The target was the small ribosomal subunit protein bS6 from Bdellovibrio bacteriovorus.

Target sequence: METTTTKKPYEVVVLMHPDASLEEQKDLFKKNKATIESYKGSINSLETWGKRTLATPIGKLKKAIYFHSTFEADTQAIAELERTMRINDKVLRFMHTRLDERTSLGKFMEGFKKGLAESAAREKEREAKAAARKAAFAAAKAERSERYDKGE

Starting nanobody (VHH), numbered sequentially along the chain: QVQLQESGGGLVQPGGSLRLSCAASGFTFDDYAMGWVRQAPGEGREWVSAIIWLADFTYYADSVKGRFTIARDNVKNTLYLLMDSLKSDDTAVYYCARTADNYWTPGSEFAYWGQGTQVTVSS

A model of the two together, with the target as the first chain:
């Protein structure tokens, strides 16, 4: 029997409980990195999108902390990653996808990163507009109070 | 108050090495992504490297990959950039930087910056 490690490219999205501490997040990915490396794999990218509103709630939870990673590993690494994540009480969901073409990972990652950047930009713009409306409301309220005090 | 102070720049010959340091204070050091950005004379800022809080995972610009190493010391609250095989194209002011929050992708912007340290690679 020939024992040959065959690396395949994978993508994973991991959702953690919105109350997972930074230490719990660090511990999960430290363990996952060690597992991947024990199967002679390596991580190509590791990103967090922060706490995001779920499109579909998980039970009563409307938010989760989103993580995205790409890596190469023996297929057996996936079984161990999923086994350990399944027993972690702060991991809500995980979704592994096997990517069949090594050359497609870079293009996939660029599209994903662009989408995240666009989403972050829209959120920042909404916050700026909300702050501007709050400031405009406060200014209008202060002006009305001033006119009242002067008998205007 | 976030404070970042770079040091370790200087004049070096091509092929030489330097270690840049960035002393950080005013925040929990290993909770944020940090990195290095450089600016050559007359040019815009160029992202160089980053290290994130998850598994201490590191990213490098293609122009420095294999020559530069980012590291941090969470006891000393210090970020490092170890620069080897320096070229004239590496001449720039190097800035230490930190993200605004606990959000990270390779396209993330830095929100806090140090004053910069000059690196000059000249024969």
């Amino acid at each position: 029997m020939e024992t040959t490690t065959t690396k395949k490219p994978y993508e994973v999205v991991v959702l953690m409980h919105p109350d997972a501490s930074l230490e719990e997040q660090k511990d999960l990915f430290k363990k996952n990195k060690a597992t991947i490396e024990s199967y002679k794999g390596s991580i190509n990218s590791l990103e967090t999108w922060g706490k995001r509103t779920l499109a579909t709630p998980i039970g009563k939870l409307k938010k989760a902390i989103y993580f995205h990673s790409t890596f190469e590993a023996d297929t057996q690494a996936i079984a161990e990653l999923e086994r350990t994540m399944r027993i972690n009480d702060k991991v809500l969901r995980f979704m592994h996808t096997r990517l069949d073409e090594r050359t497609s990972l870079g293009k996939f990652m660029e599209g994903f990163k662009k989408g995240l950047a666009e989403s972050a930009a829209r959120e920042k713009e909404r916050e700026a507009k909300a702050a501007a409306r709050k400031a405009a409301f406060a200014a209008a309220k202060a002006e009305r109070s001033e006119r009242y005090d002067k008998g205007e | 108050q976030v404070q970042l102070q770079e040091s370790g720049g200087g004049l070096v010959q091509p092929g030489g090495s330097l270690r840049l340091s960035c002393a950080a204070s005013g925040f929990t050091f290993d909770d944020y992504a940090m990195g290095w950005v450089r600016q050559a004379p007359g040019e815009g800022r160029e992202w160089v490297s980053a290290i994130i809080w998850l598994a201490d995972f590191t990213y490098y610009a293609d122009s420095v990959k294999g020559r530069f190493t980012i590291a941090r010391d969470n006891v000393k609250n210090t970020l490092y950039l170890l620069m080897d095989s320096l070229k004239s194209d590496d001449t720039a002011v190097y800035y230490c930087a930190r993200t605004a929050d606990n959000y990270w992708t390779p396209g993330s912007e830095f929100a806090y910056w140090g004053q910069g340290t000059q690196v000059t690679v000249s024969s």

Every structure and binding outcome here came from computation, not measurement.

The predicted outcome of W104Y for engagement of the target was essentially no change. Binder W104, in CDR3, made a backbone-to-backbone hydrogen bond with target T48, and tyrosine kept it, while binder Y103 gained a contact with target R52. Since that bond used no side-chain atoms, another large aromatic residue could plausibly support it. The starting design remained the running best.

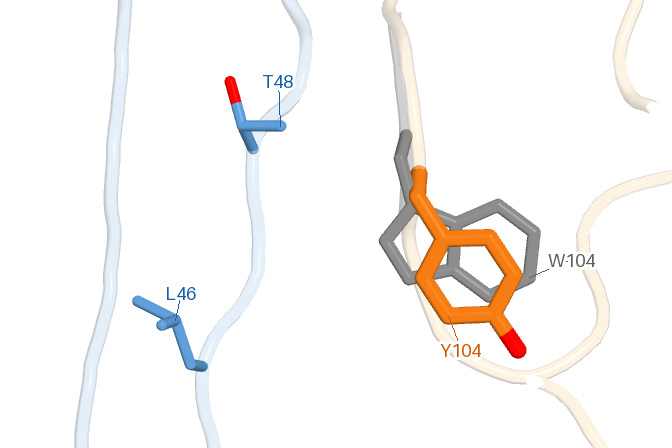
W104Y near target L46 and T48, with the old side chain in gray, the new one in orange and target residues in blue. Only one of the repeated predictions is pictured each time, with dashes for its possible hydrogen bonds; the text counts only contacts that most of the models share.

For W104Y/S108T, predicted binding stayed about level with the running best. The backbone bond to target T48 again survived, and neither serine nor threonine at CDR3 position 108 made steady contact with the target. Neither change was kept.

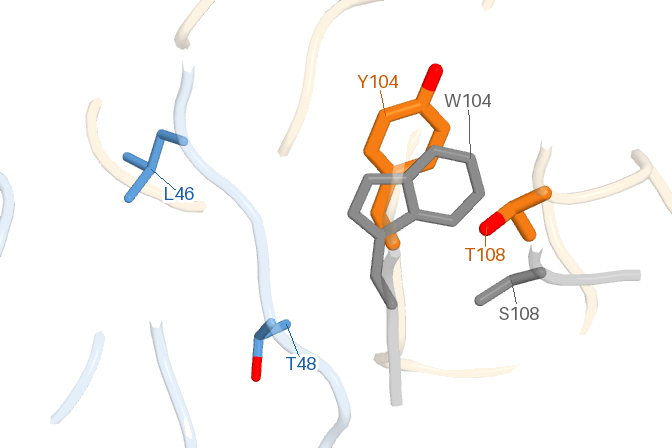
W104Y/S108T, shown with target L46 and T48.

Modeled next was F57L/Y59K/W104H, which appeared to impair binding severely. In CDR2, binder F57 had lain along target strand residues I43, N44, S45 and L46, whereas leucine reached only I43 and S45. Binder Y59 had hydrogen-bonded to the backbone of target L46, and lysine bonded to that of target N44 instead. Histidine at 104 lost the bond to target T48. The hold on this strand thus seemed to loosen in several places, though no single change could be blamed, and the mutant was dropped.

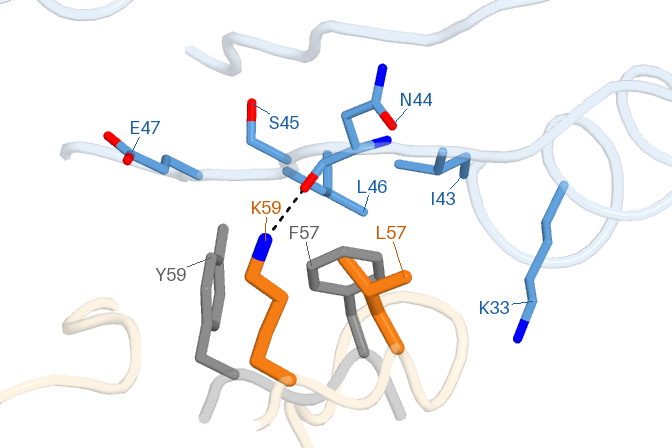
F57L and Y59K, shown with target K33, I43, N44, S45, L46 and E47.

The computed outcome of A55V/A100G was a large loss of target engagement. Binder A55, in CDR2, had touched target K33, while A100, in CDR3, had no steady contact. The mutant could not be placed reliably on the target, so its contacts offered no explanation. A branched valine might have strained CDR2, or glycine might have loosened CDR3. Both changes were discarded.

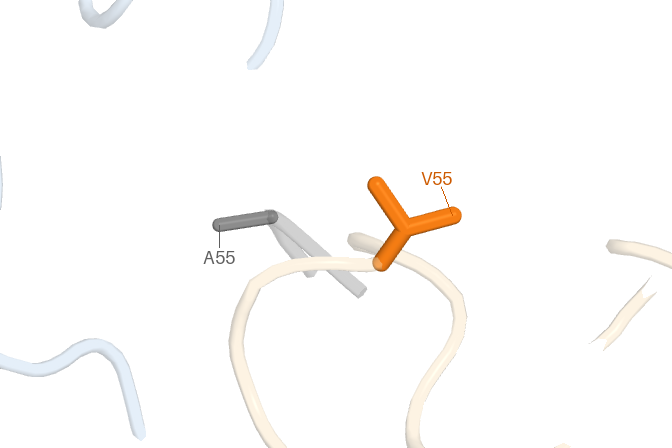
A55V, with the old binder laid onto the new pose and no target residue near enough to draw.

With L54I/T105R, predicted binding deteriorated relative to the running best. Binder L54, in CDR2, had sat between helix and strands, against target Q25, F29, L46, T48 and F67. Isoleucine retained only F29 and L46. Arginine at CDR3 position 105 kept threonine's contact with target W49 and added a salt bridge to target E47. That charge pair may not have made up for poorer packing in the largely hydrophobic pocket, but the two effects were not separated, and the mutant was set aside.

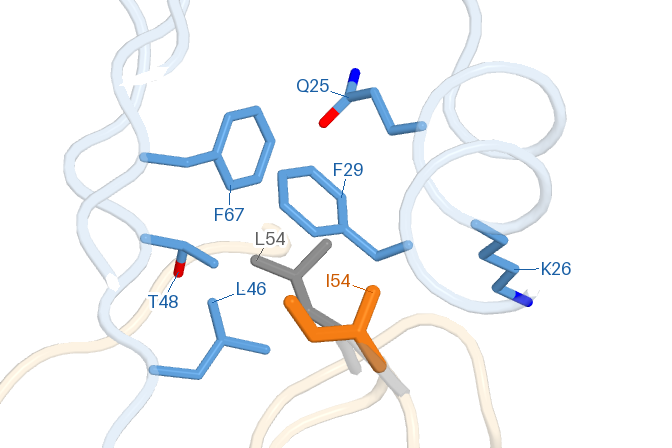
L54I among target Q25, K26, F29, L46, T48 and F67.

L54F was modeled alone, and it appeared to weaken binding. Phenylalanine touched target F29 and L46 but gave up Q25, T48 and F67. Nearby, binder D30 lost its salt bridge to target K26, and binder F57 lost target N44. The rigid ring probably fitted the pocket less well than leucine and displaced its neighbors. Leucine was retained.

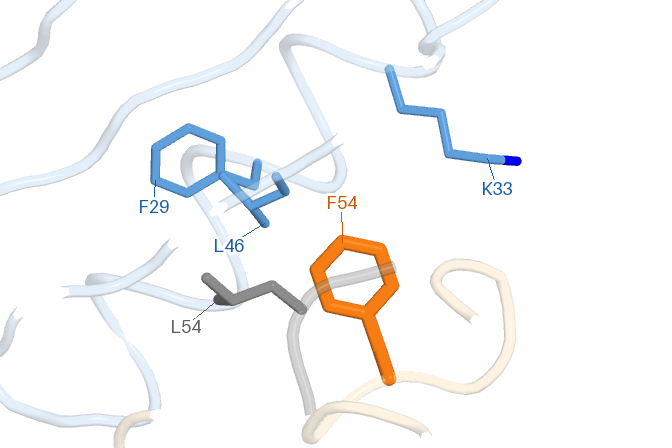
L54F near target F29, K33 and L46, with the old binder laid onto the new pose.

The predicted result of D30E/E109D for target engagement was a large loss. Binder D30, in CDR1, had held target K26 through a backbone hydrogen bond and a salt bridge, while E109, in CDR3, had no lasting contact. Both changes preserved charge and altered only side-chain length, yet no dependable binding geometry emerged. The cause was unresolved, and the starting design stood.

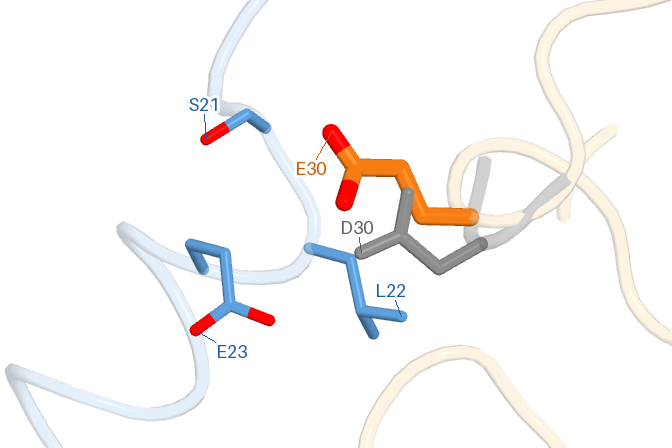
D30E near target S21, L22 and E23, with the old binder superposed on the new pose.

For A55L/F57I/T99P, computed binding fell below that of the running best. Leucine at 55 met target L46, where alanine had met K33. Isoleucine at 57 touched target L46 and E47, leaving the I43 to S45 stretch that phenylalanine had covered. CDR3 position 99 had no steady contact before or after. Binder Y59 and Y103 gained hydrogen bonds to the backbone of target T48, but the salt bridge from binder D30 to target K26 disappeared. Losing the flat ring was one plausible cause and stiffening CDR3 with proline another. The mutant was not kept.

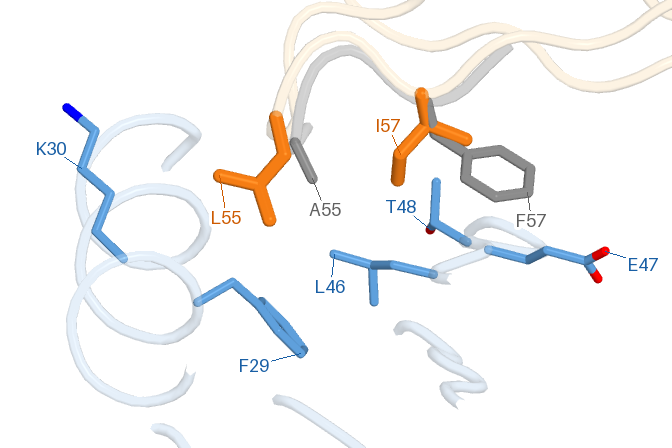
F57I and A55L near target F29, K30, L46, E47 and T48, with the old binder laid onto the new pose.

Modeled in this case was A55L/T105N, and it appeared to enhance binding slightly. Whereas binder A55 had reached only target K33, leucine also reached F29, K30 and L46. Its longer hydrocarbon chain suited a surface formed by hydrophobic residues and lysine stems. Asparagine at 105 only grazed target T48 and W49, and binder W104 lost its backbone bond to target T48. The contacts pointed to leucine as the likelier source of the gain, although it was not tested alone. This mutant became the running best.

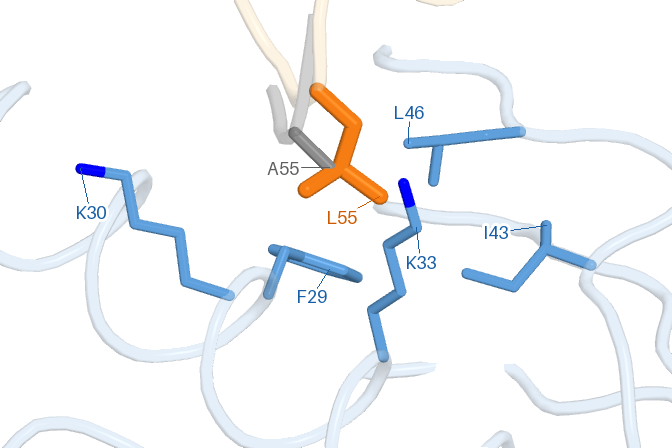
A55L among target F29, K30, K33, I43 and L46.

The predicted effect of D31N on engagement was negligible. The amide at this CDR1 position kept aspartate's contact with target L22 but lost its salt bridge to target K26. Binder N105 and P106 gained contacts with target W49 and K113, respectively. Either the salt bridge contributed little or these gains offset it. D31 was retained.

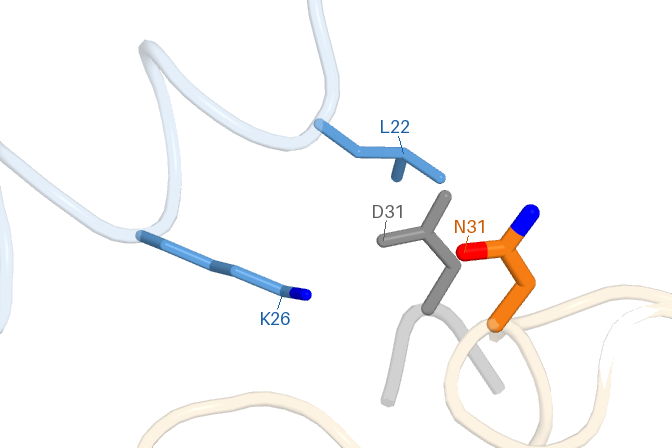
D31N beside target L22 and K26.

With L54I/N105T, predicted binding persisted roughly unchanged from the running best. Isoleucine held target F29, L46 and F67 and lost only T48, a fuller fit than it had achieved alongside T105R. Threonine at 105 rested against target E47 and W49, and the backbone bond between binder W104 and target T48 returned. Binder W53 exchanged target L22 and Q25 for T48. Gains and losses seemed to balance, and neither change was carried forward.

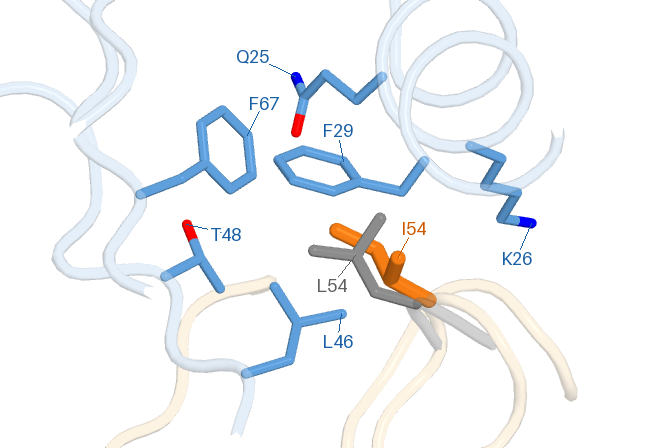
L54I, shown with target Q25, K26, F29, L46, T48 and F67.

The model of L54F/Y59V indicated impaired binding. Phenylalanine left the pocket formed by target F29, L46, T48 and F67 and lay against target K26 and K30. Valine at 59, short and lacking a hydroxyl, lost the hydrogen bond to the backbone of target L46 and merely brushed N44 and S45. Either change could have contributed, and the result agreed with the loss predicted for L54F alone. The running best was unchanged.

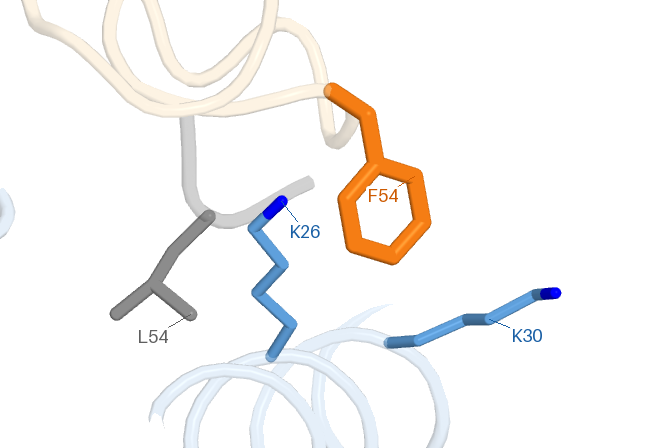
L54F near target K26 and K30, with the old binder superposed on the new pose.

The predicted outcome of W53F for engagement of the target was a large improvement. Phenylalanine at this CDR2 position touched the same helix residues as tryptophan, target L22, Q25 and K26, so its own contacts did not explain the gain. The difference appeared in CDR3, where binder N105 formed a hydrogen bond to the backbone of target T48 and settled against W49. The smaller ring may have covered the helix while letting CDR3 seat better on the strand. As the sole change, W53F accounted for the improvement, and it entered the running best.

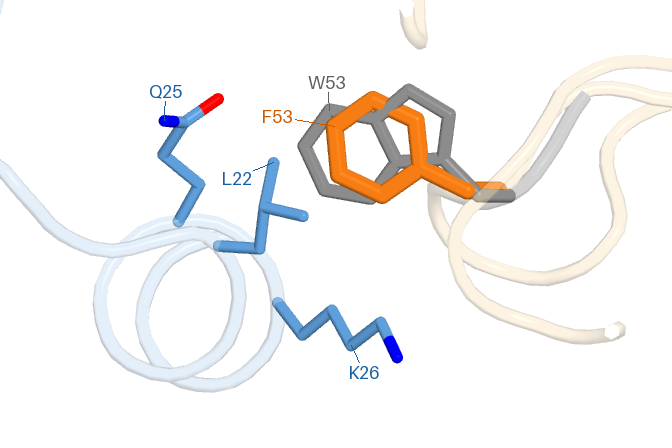
W53F beside target L22, Q25 and K26.

For A33S/L54I/E109N, predicted binding improved slightly over the running best. Isoleucine kept leucine's contacts with target Q25, K26, F29, L46 and F67 and added T48, although binder F53 lost target Q25 and binder L55 lost target L46. Position 33, in CDR1, and position 109 had no steady target contact in either form. The fit of isoleucine evidently varied with its surroundings, and indirect effects of the other changes could not be excluded. All three were carried forward.

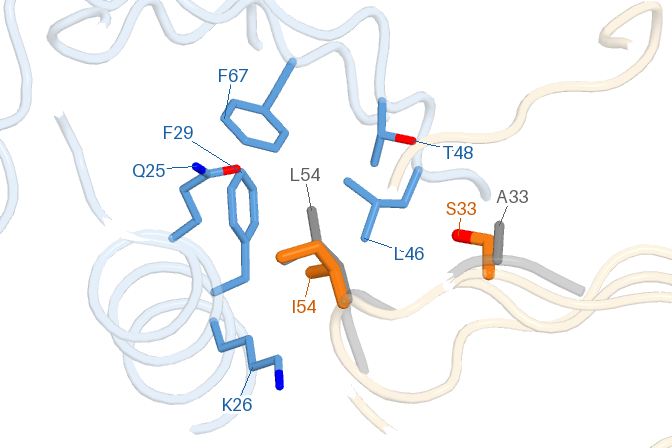
L54I and A33S, shown with target Q25, K26, F29, L46, T48 and F67.

S108T was modeled on this background and appeared to leave binding largely unaffected. Neither residue engaged the target steadily, so the added methyl group presumably had little to act on. Elsewhere, binder D31 moved away from the like-charged target E23, and binder I54 lost target K26. Serine was retained.

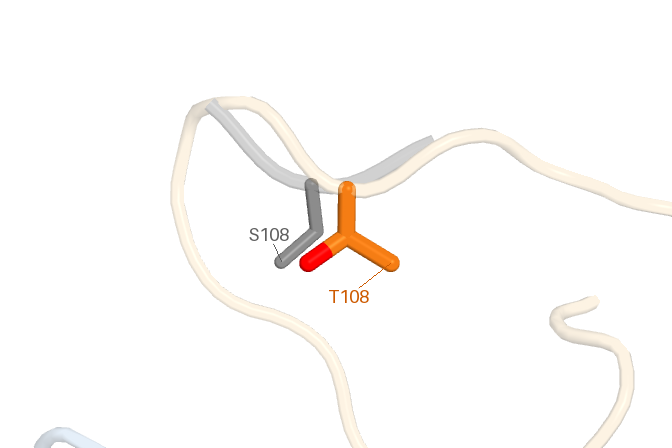
S108T, with no target residue close enough to draw.

The computed result of I54T/F57L/N102L was a loss of engagement. Threonine at 54 kept only target K26, as might be expected of a smaller, polar residue in a hydrophobic pocket. Leucine at 57 preserved phenylalanine's contacts with target I43 to L46, and leucine at CDR3 position 102 added target K26 to the existing L22 contact. The binder shifted, with its I52 losing target L46 and its F53 losing target L22. The vacated pocket was the most evident explanation, though not an isolated one, and the mutant was dropped.

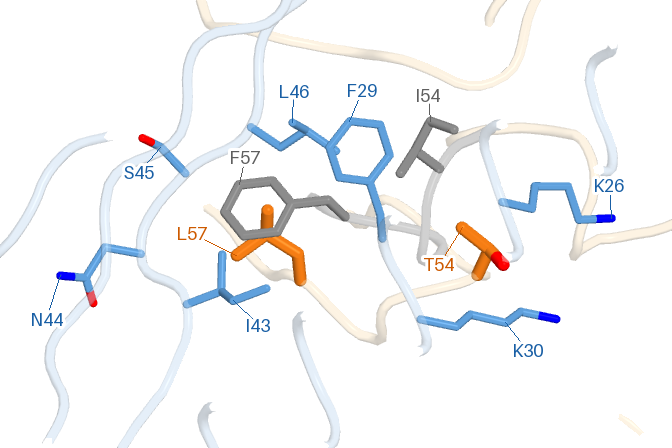
F57L and I54T, shown with target K26, F29, K30, I43, N44, S45 and L46.

With N102V/Y103Q, predicted binding deteriorated sharply from the running best. Valine at 102 still touched target L22. Binder Y103, in CDR3, had hydrogen-bonded to target Q25 and lain against T48, G50 and I65, whereas glutamine met only W49 and G50. The pose moved, pulling binder F53 off target L22 and K26 and bringing binder framework residues R45 and W47 to target K124 and A120, respectively. Tyrosine's ring and hydroxyl probably helped span helix and strands, although N102V may also have contributed. Neither change was kept.

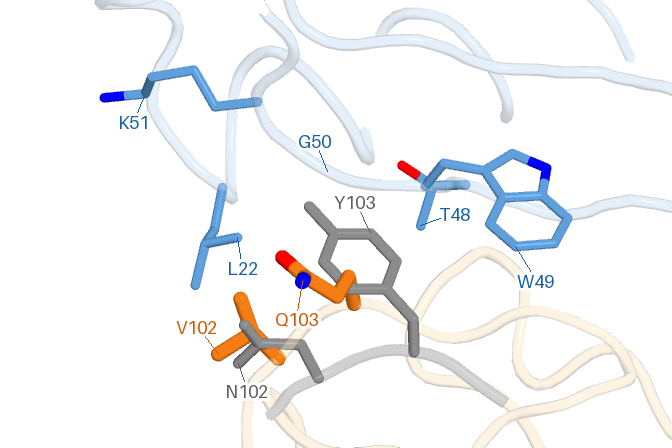
Y103Q and N102V near target L22, T48, W49, G50 and K51, with the old binder laid onto the new pose.

Modeled here was N105P, which appeared to leave binding about the same. Asparagine had contacted target E47 and T48 and hydrogen-bonded to the T48 backbone. Proline, which cannot donate a hydrogen bond, rested on target W49 instead. Binder F53, L55 and Y59 gained contacts with target T48, L46 and S45, respectively, which may have compensated. N105 was retained.

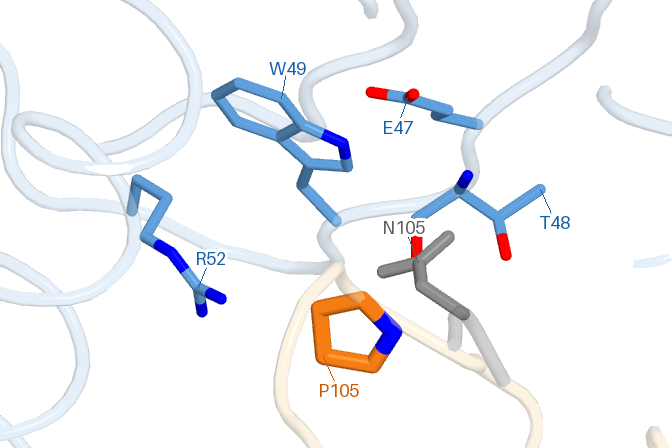
N105P beside target E47, T48, W49 and R52.

The best design overall carried A33S/W53F/L54I/A55L/T105N/E109N. It was predicted to bind far better than the starting nanobody, and its interface was modeled with confidence.

Final sequence: QVQLQESGGGLVQPGGSLRLSCAASGFTFDDYSMGWVRQAPGEGREWVSAIIFILDFTYYADSVKGRFTIARDNVKNTLYLLMDSLKSDDTAVYYCARTADNYWNPGSNFAYWGQGTQVTVSS

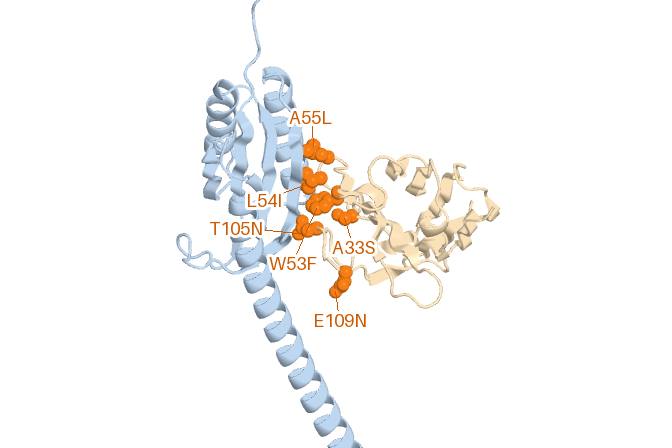
The whole final complex, with the target in pale blue, the binder in pale orange and side chains that differ from the start as orange spheres.

Taken together, the predictions favored a hydrophobic CDR2 fitted between the target's helix (L22 to K33) and strand (I43 to G50). At binder position 53, phenylalanine in place of tryptophan gave the clearest gain. Position 54 called for leucine or isoleucine against target F29, L46 and F67. Leucine at 55, reaching target F29, K30 and K33, was favored in a design that kept F57 along the strand and Y59 bonded to its backbone. Around this core, the best model had binder D30 hydrogen-bonded to target K26, binder Y103 spanning target Q25 and I65, and binder W104 and N105 hydrogen-bonded to target T48. There was some latitude, with asparagine tolerated at binder position 31, tyrosine at 104, proline at 105 and threonine at 108.

The predictions argued most directly against phenylalanine at 54. They also disfavored every mutant containing I54T, A55V or D30E, or replacing F57, Y59 or Y103, although those changes were only examined alongside others.